The target was a bacterial protein of the GIY-YIG nuclease family, a group best known for cutting DNA, and the chain used here may be a single domain of it. The binder was a nanobody, a single antibody domain that makes most of its contacts through three loops, CDR1, CDR2 and CDR3. Everything said here about structure or binding came from computed predictions, not from measurements. Both chains are numbered sequentially as shown.

Target sequence: MDGGLYLLLLRLDEPEEITVGRLGRFEFPSGYYIYVGRAKRGLYSRAARHRRGSKRPRWHIDYLRERADWVGVEVRFGQDGECELARKVAELPGAEELVPGFGSSDCGCRTHLFYFRKLPWEEM

Starting nanobody: EVQLVESGGGLVQAGGSLRLSCAASGSNFRFSAKRWYRQAPGKQRELVASIFVIGLTEYVDSVKGRFTISRDNAENTLYLQMNSLKPEDTAVYYCWDQPFDNPDAEYWGQGTQVTVSS

Predicted starting complex, target first:
């Protein structure tokens, strides 16, 4: 199977208040959002789906994607390390966790969505 | 279209060092995943080192502690610093780029030869 991990990068140009399915309504400041996800199979198809701007919501990230601009995605084949990757993103300078429980039902992480005022690698 | 040009290869004695460079053009360098691969004669191409768009690095066990992958976003250049070189490091080294906005695409350089003599 062709599954693996992915990192989505989205940009929100204006602050927005967004209802994220049953999690509730949250304020999303302008800036950058990194989302850590996993596909059991069809990793490229999953990435392509997230790139599409208009679709029926299925996951928490879909509610944010409806409002935020696509910047890109990095993929890595292999089933291991989703929670480890999320933890590494959480440790990047400037990472903020605005929405507890966002996309994290399959692992013990608090959230898989991380907000950045500035892109972390631009500081490097 | 992305173009990748490796340089810095050559002949070096065991224990020596080399720094490989990969100059990238036609891409948004800060928004791509980058890797070094190598291929020894008669063997399959193998991953050597990776750097994620977010800056995290990974290495194959045989080069950990000896090789360092890095990037210079201002110069659009990927590096592989190779220290404590061994004859088994002899290979053609290739840089690899996957654009962040088109993950279906991958681009390869033409390679640079590294030969480590005993």
């Amino acid at each position: 199977m062709d599954g693996g991990l992915y990192l989505l990068l989205l940009r929100l140009d204006e602050p927005e208040e967004i209802t994220v399915g049953r999690l509730g309504r949250f304020e999303f400041p302008s800036g950058y959002y990194i989302y850590v996800g996993r596909a059991k199979r069809g990793l490229y198809s999953r990435a392509a789906r997230h790139r599409r701007g208009s679709k029926r919501p299925r996951w928490h990230i879909d509610y944010l994607r409806e409002r935020a601009d696509w910047v890109g995605v990095e993929v890595r084949f292999g089933q291991d390390g989703e929670c480890e990757l999320a933890r590494k993103v959480a440790e990047l300078p400037g990472a903020e966790e605005l929405v507890p429980g966002f996309g994290s039902s399959d692992c013990g992480c608090r959230t898989h969505l991380f907000y950045f005022r500035k892109l972390p690698w631009e500081e490097m | 279209e992305v173009q990748l040009v490796e340089s810095g290869g050559g002949l070096v004695q065991a224990g020596g060092s080399l720094r490989l460079s990969c100059a990238a053009s036609g891409s948004n360098f800060r928004f791509s995943a980058k890797r070094w691969y190598r291929q020894a004669p008669g063997k399959q191409r193998e991953l050597v080192a990776s750097i994620f768009v977010i800056g995290l690095t990974e290495y194959v066990d045989s080069v950990k502690g000896r090789f360092t992958i890095s990037r210079d976003n201002a110069e659009n250049t990927l590096y592989l610093q190779m220290n404590s070189l061994k004859p088994e490091d002899t290979a053609v080294y290739y840089c690899w780029d996957q654009p962040f906005d088109n993950p279906d695409a991958e681009y390869w350089g033409q390679g640079t030869q590294v030969t480590v003599s005993s």

The site combined a strand surface (Leu7, Leu9, Ile34 and Val71 to Arg76), helix residues (Tyr44, Arg51, Leu85, Lys88, Val89) and loop residues (Leu92, Trp121 to Glu123). It therefore offered greasy patches alongside charged groups, notably Glu74, Arg76 and Lys88. In the starting design, CDR1 and CDR2 covered much of the strand surface and Trp121, while Phe100 of CDR3 lay along the strand from Gly72 to Glu74. This design was the first parent.

The first variant had arginine in place of Asp101, a CDR3 residue whose backbone hydrogen-bonded to the target's Arg51. Predicted binding was essentially unchanged, and the parent stayed as it was. The hydrogen bond survived, probably because it came from the binder's backbone and not from the side chain that was swapped.

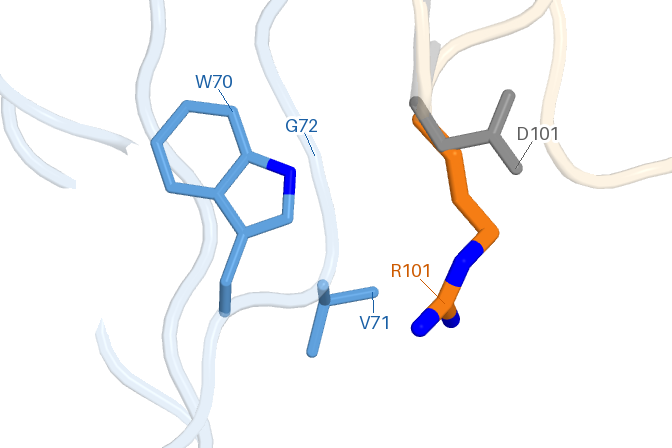
Arginine (orange) in place of the nanobody's Asp101 (gray), near Trp70, Val71 and Gly72 of the target (blue). The close-ups each come from a single predicted structure, whose polar contacts are dashed; the text follows the consensus of the predictions, so the two can differ.

The next variant combined four mutations: leucine in place of Ala33, proline in place of Thr57, phenylalanine in place of Glu58 and tyrosine in place of Asp104. In the parent, Ala33 lay against the target's Glu74, Glu58 formed a salt bridge with Arg76, and Asp104 rested on Tyr44; Thr57 had no steady contact. Predicted binding was far weaker, so the parent was kept. The model gave no trustworthy placement for the new side chains. Losing the negative charge opposite Arg76 may have contributed, but the four mutations could not be separated.

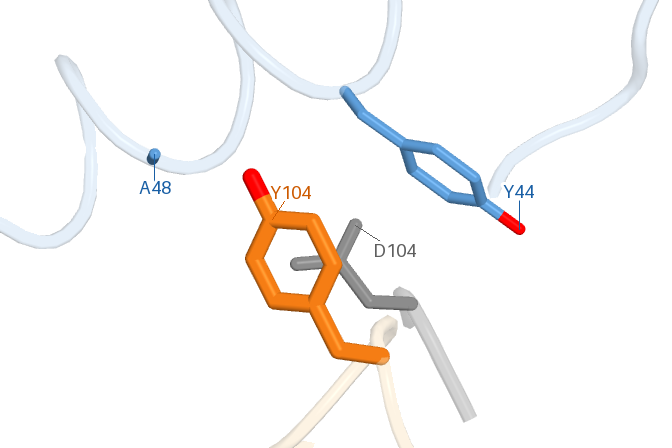
Tyrosine in place of the nanobody's Asp104, near the target's Tyr44 and Ala48.

A related variant left Thr57 alone. It had leucine in place of Ala33, phenylalanine in place of Glu58 and phenylalanine in place of Asp104, the same three contact positions facing Glu74, Arg76 and Tyr44. Again predicted binding was strongly reduced, and the parent did not change. No reliable interface was modelled here either. The proline at position 57 was evidently not needed for such a drop, and the lost charge at position 58 remained a plausible factor.

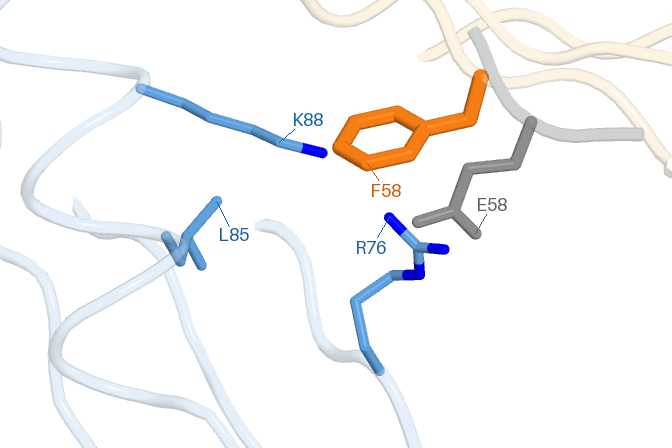
Phenylalanine in place of the nanobody's Glu58, near the target's Arg76, Leu85 and Lys88.

Another variant had a single mutation, isoleucine in place of Phe100. The phenylalanine had lain against the target's Leu9, Gly72, Val73 and Glu74, with a backbone-to-backbone hydrogen bond to Val73. Predicted binding became far stronger, and Ile100 was carried forward in the new parent. Isoleucine kept every one of those contacts, so the contacts alone hardly explain the size of the gain. A more compact side chain may simply have fitted the strand better.

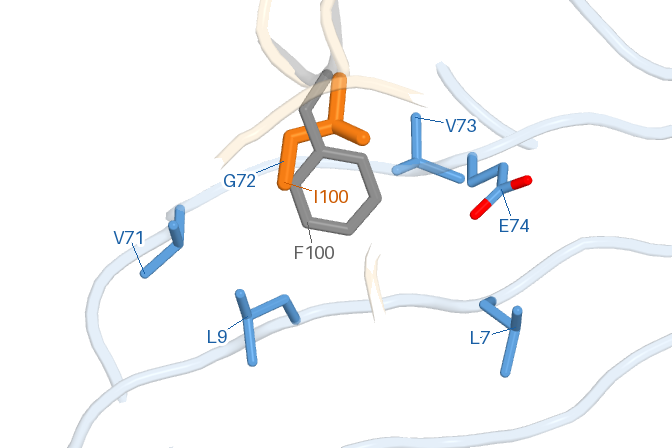
Isoleucine in place of the nanobody's Phe100, near the target's Leu7, Leu9, Val71, Gly72, Val73 and Glu74.

From this parent came a variant with isoleucine in place of Arg30, tyrosine in place of Leu56, glutamine in place of Glu58 and valine in place of Ile100. Arg30 had a backbone hydrogen bond to the target's Trp121, Leu56 sat on Lys88 and Leu92, Glu58 bridged to both Arg76 and Lys88, and Ile100 held the strand as before. Predicted binding was much reduced, and the parent stood. With no dependable pose, the contacts could not assign blame; glutamine's lack of charge opposite two basic residues was one likely cost.

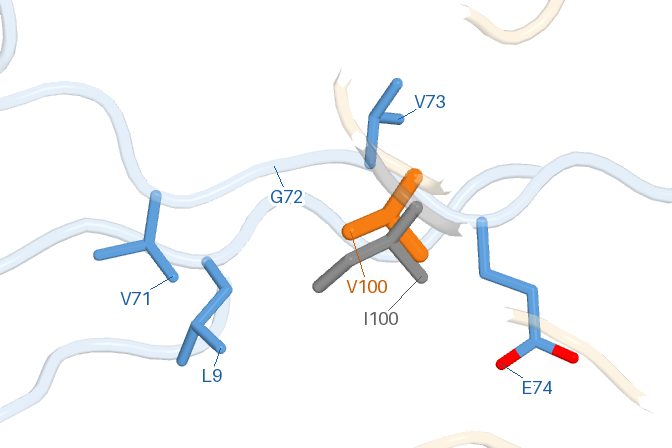
Valine in place of the nanobody's Ile100, near the target's Leu9, Val71, Gly72, Val73 and Glu74.

The following variant had asparagine in place of Arg30, arginine in place of Ala33 and serine in place of Ile54. Arg30 and Ala33 met the target's Trp121 and Glu74 as before, while Ile54, in CDR2, was surrounded by Leu7, Ile34, Val89, Leu92 and Trp121. The prediction was for far weaker binding, and the parent was retained. The new residues could not be placed with confidence. Small, polar serine was probably a poor match for that greasy pocket, though the other two mutations may have mattered too.

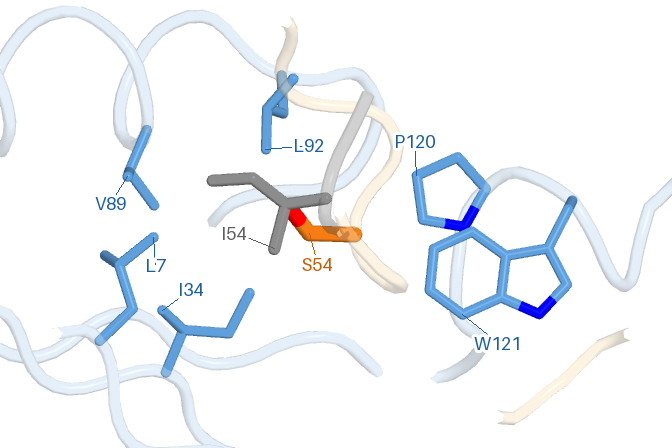
Serine in place of the nanobody's Ile54, near the target's Leu7, Ile34, Val89, Leu92, Pro120 and Trp121.

Next, leucine stood in place of Arg35, proline in place of Ile51, phenylalanine in place of Leu56 and isoleucine in place of Asp104. Arg35 had been close to the like-charged Arg76 of the target, Ile51 had only grazed Arg76, Leu56 had covered Lys88 and Leu92, and Asp104 had rested on Tyr44. Predicted binding dropped steeply, leaving the parent in place. Phe56 actually reached more of the target, adding Leu85 and Val89, but Ile104 only skimmed Tyr44. Elsewhere, the binder's Phe31 lost Leu9, Val71 and Leu119, a loss of hydrophobic contact that may have outweighed the gains.

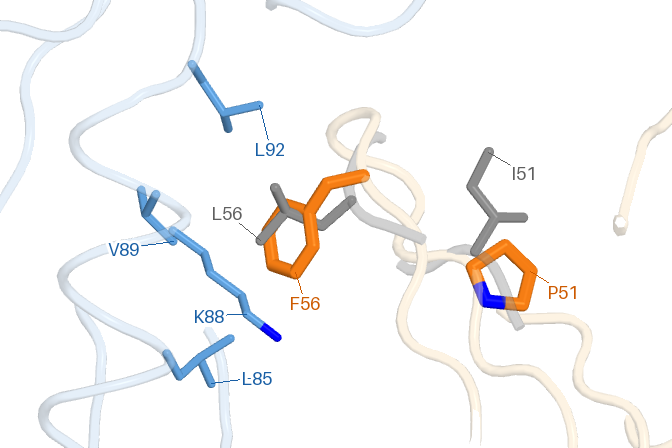
Phenylalanine in place of Leu56 and proline in place of Ile51 on the nanobody, near the target's Leu85, Lys88, Val89 and Leu92.

Another variant had serine in place of Phe52, arginine in place of Ile54 and valine in place of Ile100. Phe52, in CDR2, had covered the target's Leu7, Glu74, Arg76 and Leu85; Ile54 and Ile100 had their hydrophobic contacts as described above. Predicted binding was far weaker and the parent was unchanged. No firm pose emerged. Putting polar and charged groups where two hydrophobic side chains had been was the likeliest problem, with valine's share unknown.

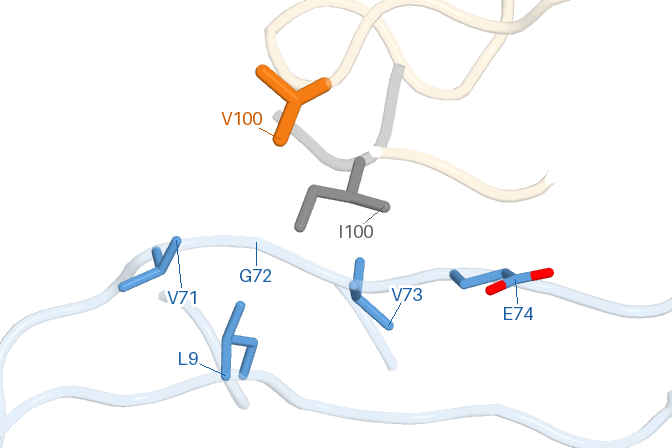
Valine in place of the nanobody's Ile100, laid onto the earlier design's pose, near the target's Leu9, Val71, Gly72, Val73 and Glu74.

A further variant had tyrosine in place of Arg30, histidine in place of Phe52 and phenylalanine in place of Ile54, at positions facing Trp121, the Leu7 to Leu85 patch and the pocket around Leu92 respectively. Predicted binding was greatly reduced; the parent remained. His52 gained a hydrogen bond to the target's Glu74 but lost Arg76 and Leu85, Phe54 lost Val89, and Tyr30 made only slight contact with Trp121. Phe31 also lost Leu9, Val71 and Leu119. Polar histidine was probably a weaker hydrophobic partner than phenylalanine, but it did not act alone.

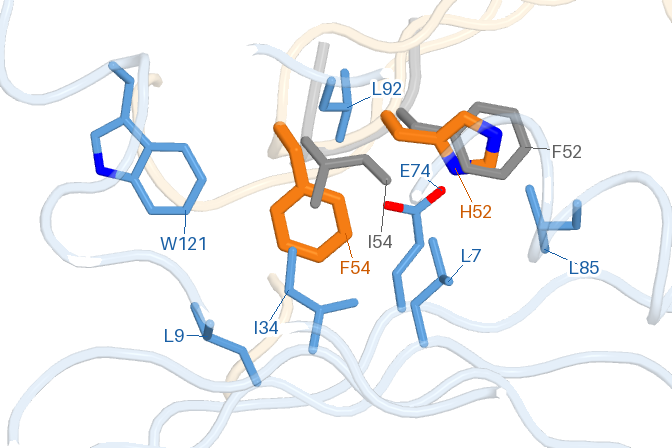
Phenylalanine in place of Ile54 and histidine in place of Phe52 on the nanobody, near the target's Leu7, Leu9, Ile34, Glu74, Leu85, Leu92 and Trp121.

Lysine in place of Arg30, valine in place of Ile54 and tyrosine in place of Asp101 made up the next variant. Arg30 and Ile54 had the contacts already given, and Asp101 now had only light contact with the target's Arg51, Val71 and Gly72. Predicted binding was about the same, and the parent was not replaced. Lys30 lost the hydrogen bond to Trp121, and the smaller Val54 kept only Ile34 and Leu92. Tyr101 settled against Trp70, an aromatic contact that may have offset those losses.

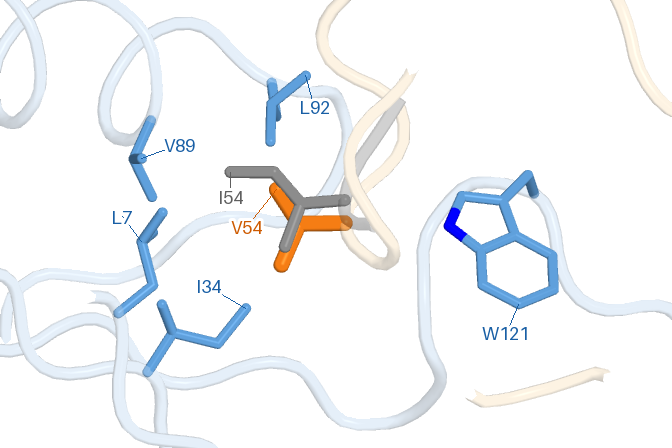
Valine in place of the nanobody's Ile54, near the target's Leu7, Ile34, Val89, Leu92 and Trp121.

One variant changed only Leu56, with arginine in its place; the leucine had covered the target's Lys88 and Leu92. Predicted binding was far weaker, so Leu56 stayed in the parent. Arg56 still lay on Lys88, but its positive charge was near both that lysine and Arg76, and repulsion was the likely reason. The binder's Glu58 also lost its salt bridge with Lys88.

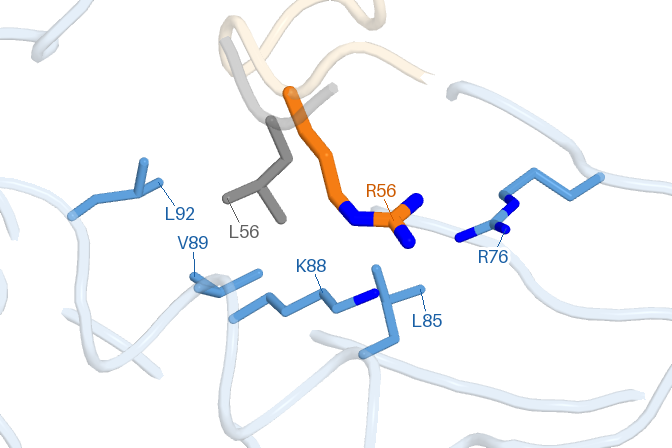
Arginine in place of the nanobody's Leu56, near the target's Arg76, Leu85, Lys88, Val89 and Leu92.

The same position was then tested with isoleucine in place of Leu56, again as a lone mutation against Lys88 and Leu92. Predicted binding was unchanged to within a small margin, and the parent kept its leucine. Ile56 held both contacts and added Val89, as might be expected of a side chain so similar in size and greasiness.

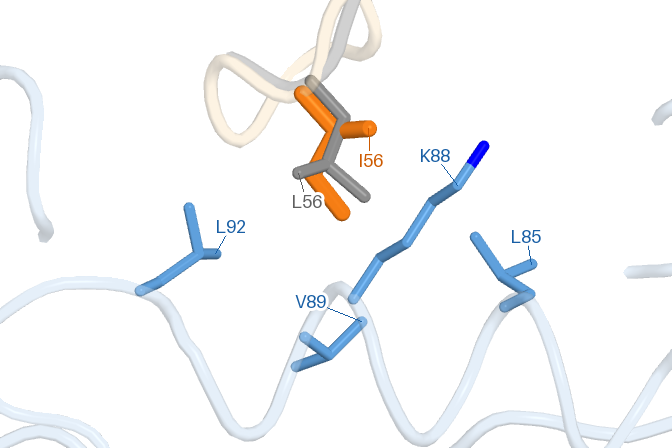
Isoleucine in place of the nanobody's Leu56, near the target's Leu85, Lys88, Val89 and Leu92.

Four mutations came together in the next variant: leucine in place of Ala33, methionine in place of Phe52, leucine in place of Ala105 and serine in place of Glu106. Ala33 faced Glu74 and Phe52 covered Leu7, Glu74, Arg76 and Leu85, whereas Ala105 and Glu106 had no steady contact. Predicted binding was reduced, and the parent was kept. Leu33 made only glancing contact with Glu74 and Val75, Met52 kept just Leu7 and Glu74, and the salt bridge from Glu58 to Lys88 was lost. The bulkier leucine may have disturbed the fit, but this was not isolated.

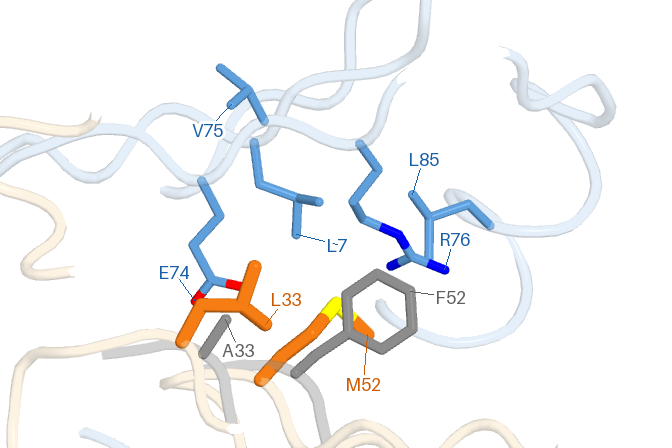
Methionine in place of Phe52 and leucine in place of Ala33 on the nanobody, near the target's Leu7, Glu74, Val75, Arg76 and Leu85.

Another variant had aspartate in place of Ser50, methionine in place of Phe52 and isoleucine in place of Leu56. Ser50, in CDR2, had hydrogen-bonded to the target's Arg76; the other two had the contacts already described. Predicted binding was stronger, and all three mutations entered the new parent. Asp50 formed a salt bridge with Arg76, despite lying near the like-charged Glu74, and Met52 kept all four of phenylalanine's contacts. That new salt bridge may have helped, but aspartate and methionine were not tested apart; isoleucine alone had made no real difference.

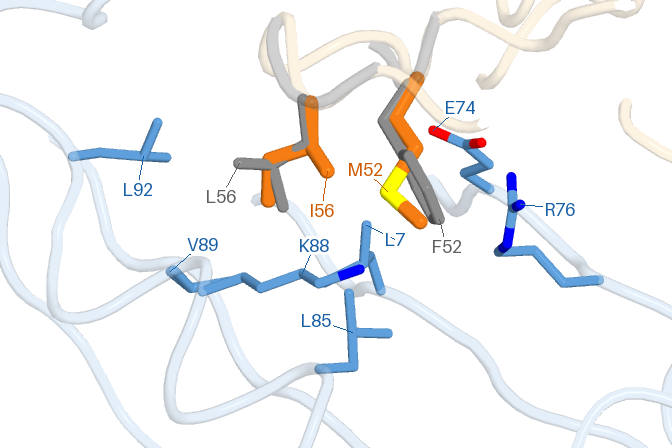
Methionine in place of Phe52 and isoleucine in place of Leu56 on the nanobody, near the target's Leu7, Glu74, Arg76, Leu85, Lys88, Val89 and Leu92.

The next variant had lysine in place of Arg35, glycine in place of Asp50, proline in place of Glu58 and glycine in place of Asp104. Arg35 was near the target's Arg76, Asp50 bridged to Arg76, Glu58 bridged to Lys88, and Asp104 rested on Tyr44. Predicted binding was weaker, and the parent held. Lys35 and Gly50 had no steady contact, while Pro58 and Gly104 made only faint ones. Losing two acids that had faced basic residues was the likeliest cost.

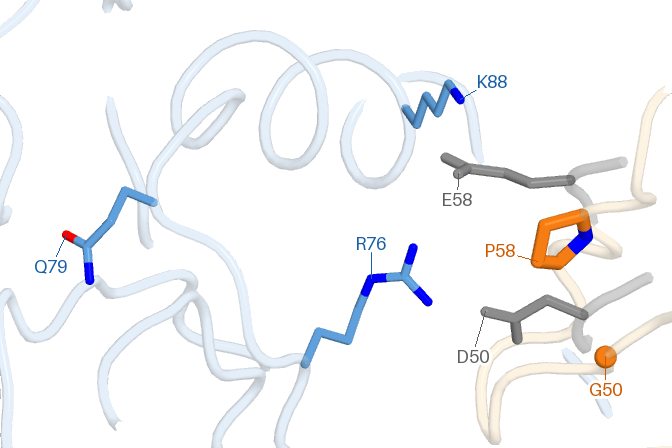
Proline in place of Glu58 and glycine in place of Asp50 on the nanobody, near the target's Arg76, Gln79 and Lys88.

Valine in place of Ile54, leucine in place of Gln98, phenylalanine in place of Asp101 and serine in place of Asp104 formed another variant. In the parent, Ile54 lay on the target's Leu7, Leu92 and Trp121, Gln98 and Asp101 had marginal contacts, and Asp104 rested on Tyr44. Predicted binding was improved, and all four mutations were adopted. Val54 and Ser104 kept their predecessors' contacts, Leu98 touched Val75 only lightly, and Phe101 now lay against Val71. This added hydrophobic contact may have helped, though no mutation was tested separately.

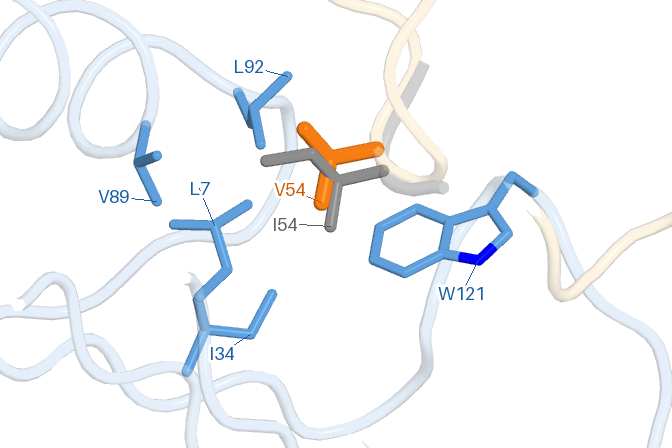
Valine in place of the nanobody's Ile54, near the target's Leu7, Ile34, Val89, Leu92 and Trp121.

That variant was the best overall, with predicted binding far stronger than that of the starting design and a confidently modelled interface. It carried Asp50, Met52, Val54, Ile56, Leu98, Ile100, Phe101 and Ser104.

Final nanobody: EVQLVESGGGLVQAGGSLRLSCAASGSNFRFSAKRWYRQAPGKQRELVADIMVVGITEYVDSVKGRFTISRDNAENTLYLQMNSLKPEDTAVYYCWDLPIFNPSAEYWGQGTQVTVSS

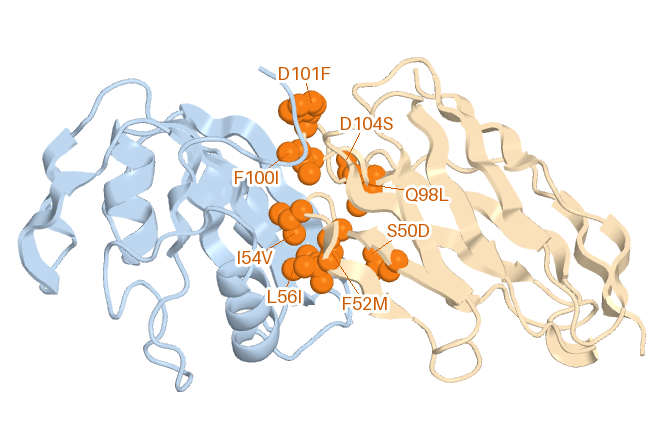
The whole final complex, with the target in pale blue, the nanobody in pale orange and the side chains that differ from the start as orange spheres.

Taken together, the predictions favored a binder with a compact aliphatic residue at position 100, against Leu9 and the strand from Gly72 to Glu74. Isoleucine over phenylalanine was the clearest gain; valine appeared only in weaker combinations, so its own effect was unresolved. Position 56 called for a medium-sized aliphatic side chain near Lys88. Leucine and isoleucine were interchangeable there, and arginine was to be avoided. Position 54 suited isoleucine or valine among Leu7, Leu92 and Trp121, while serine, arginine and phenylalanine occurred only in weaker combinations. Position 52 seemed to want a hydrophobic residue: methionine was in the best design, though also in one weaker variant, and serine and histidine fared poorly in company.

Acids at positions 50 and 58 suited the basic Arg76 and Lys88, and every variant that removed Glu58 was predicted to be weaker, though always alongside other mutations. Small Ala33 was best left alone on the same cautious grounds. Position 101 was tolerant, with phenylalanine present in the best design, and at position 104 serine could stand in for aspartate against Tyr44. The main things to avoid were added positive charge near Arg76 and Lys88 and, less certainly, polar groups in the greasy CDR2 contacts.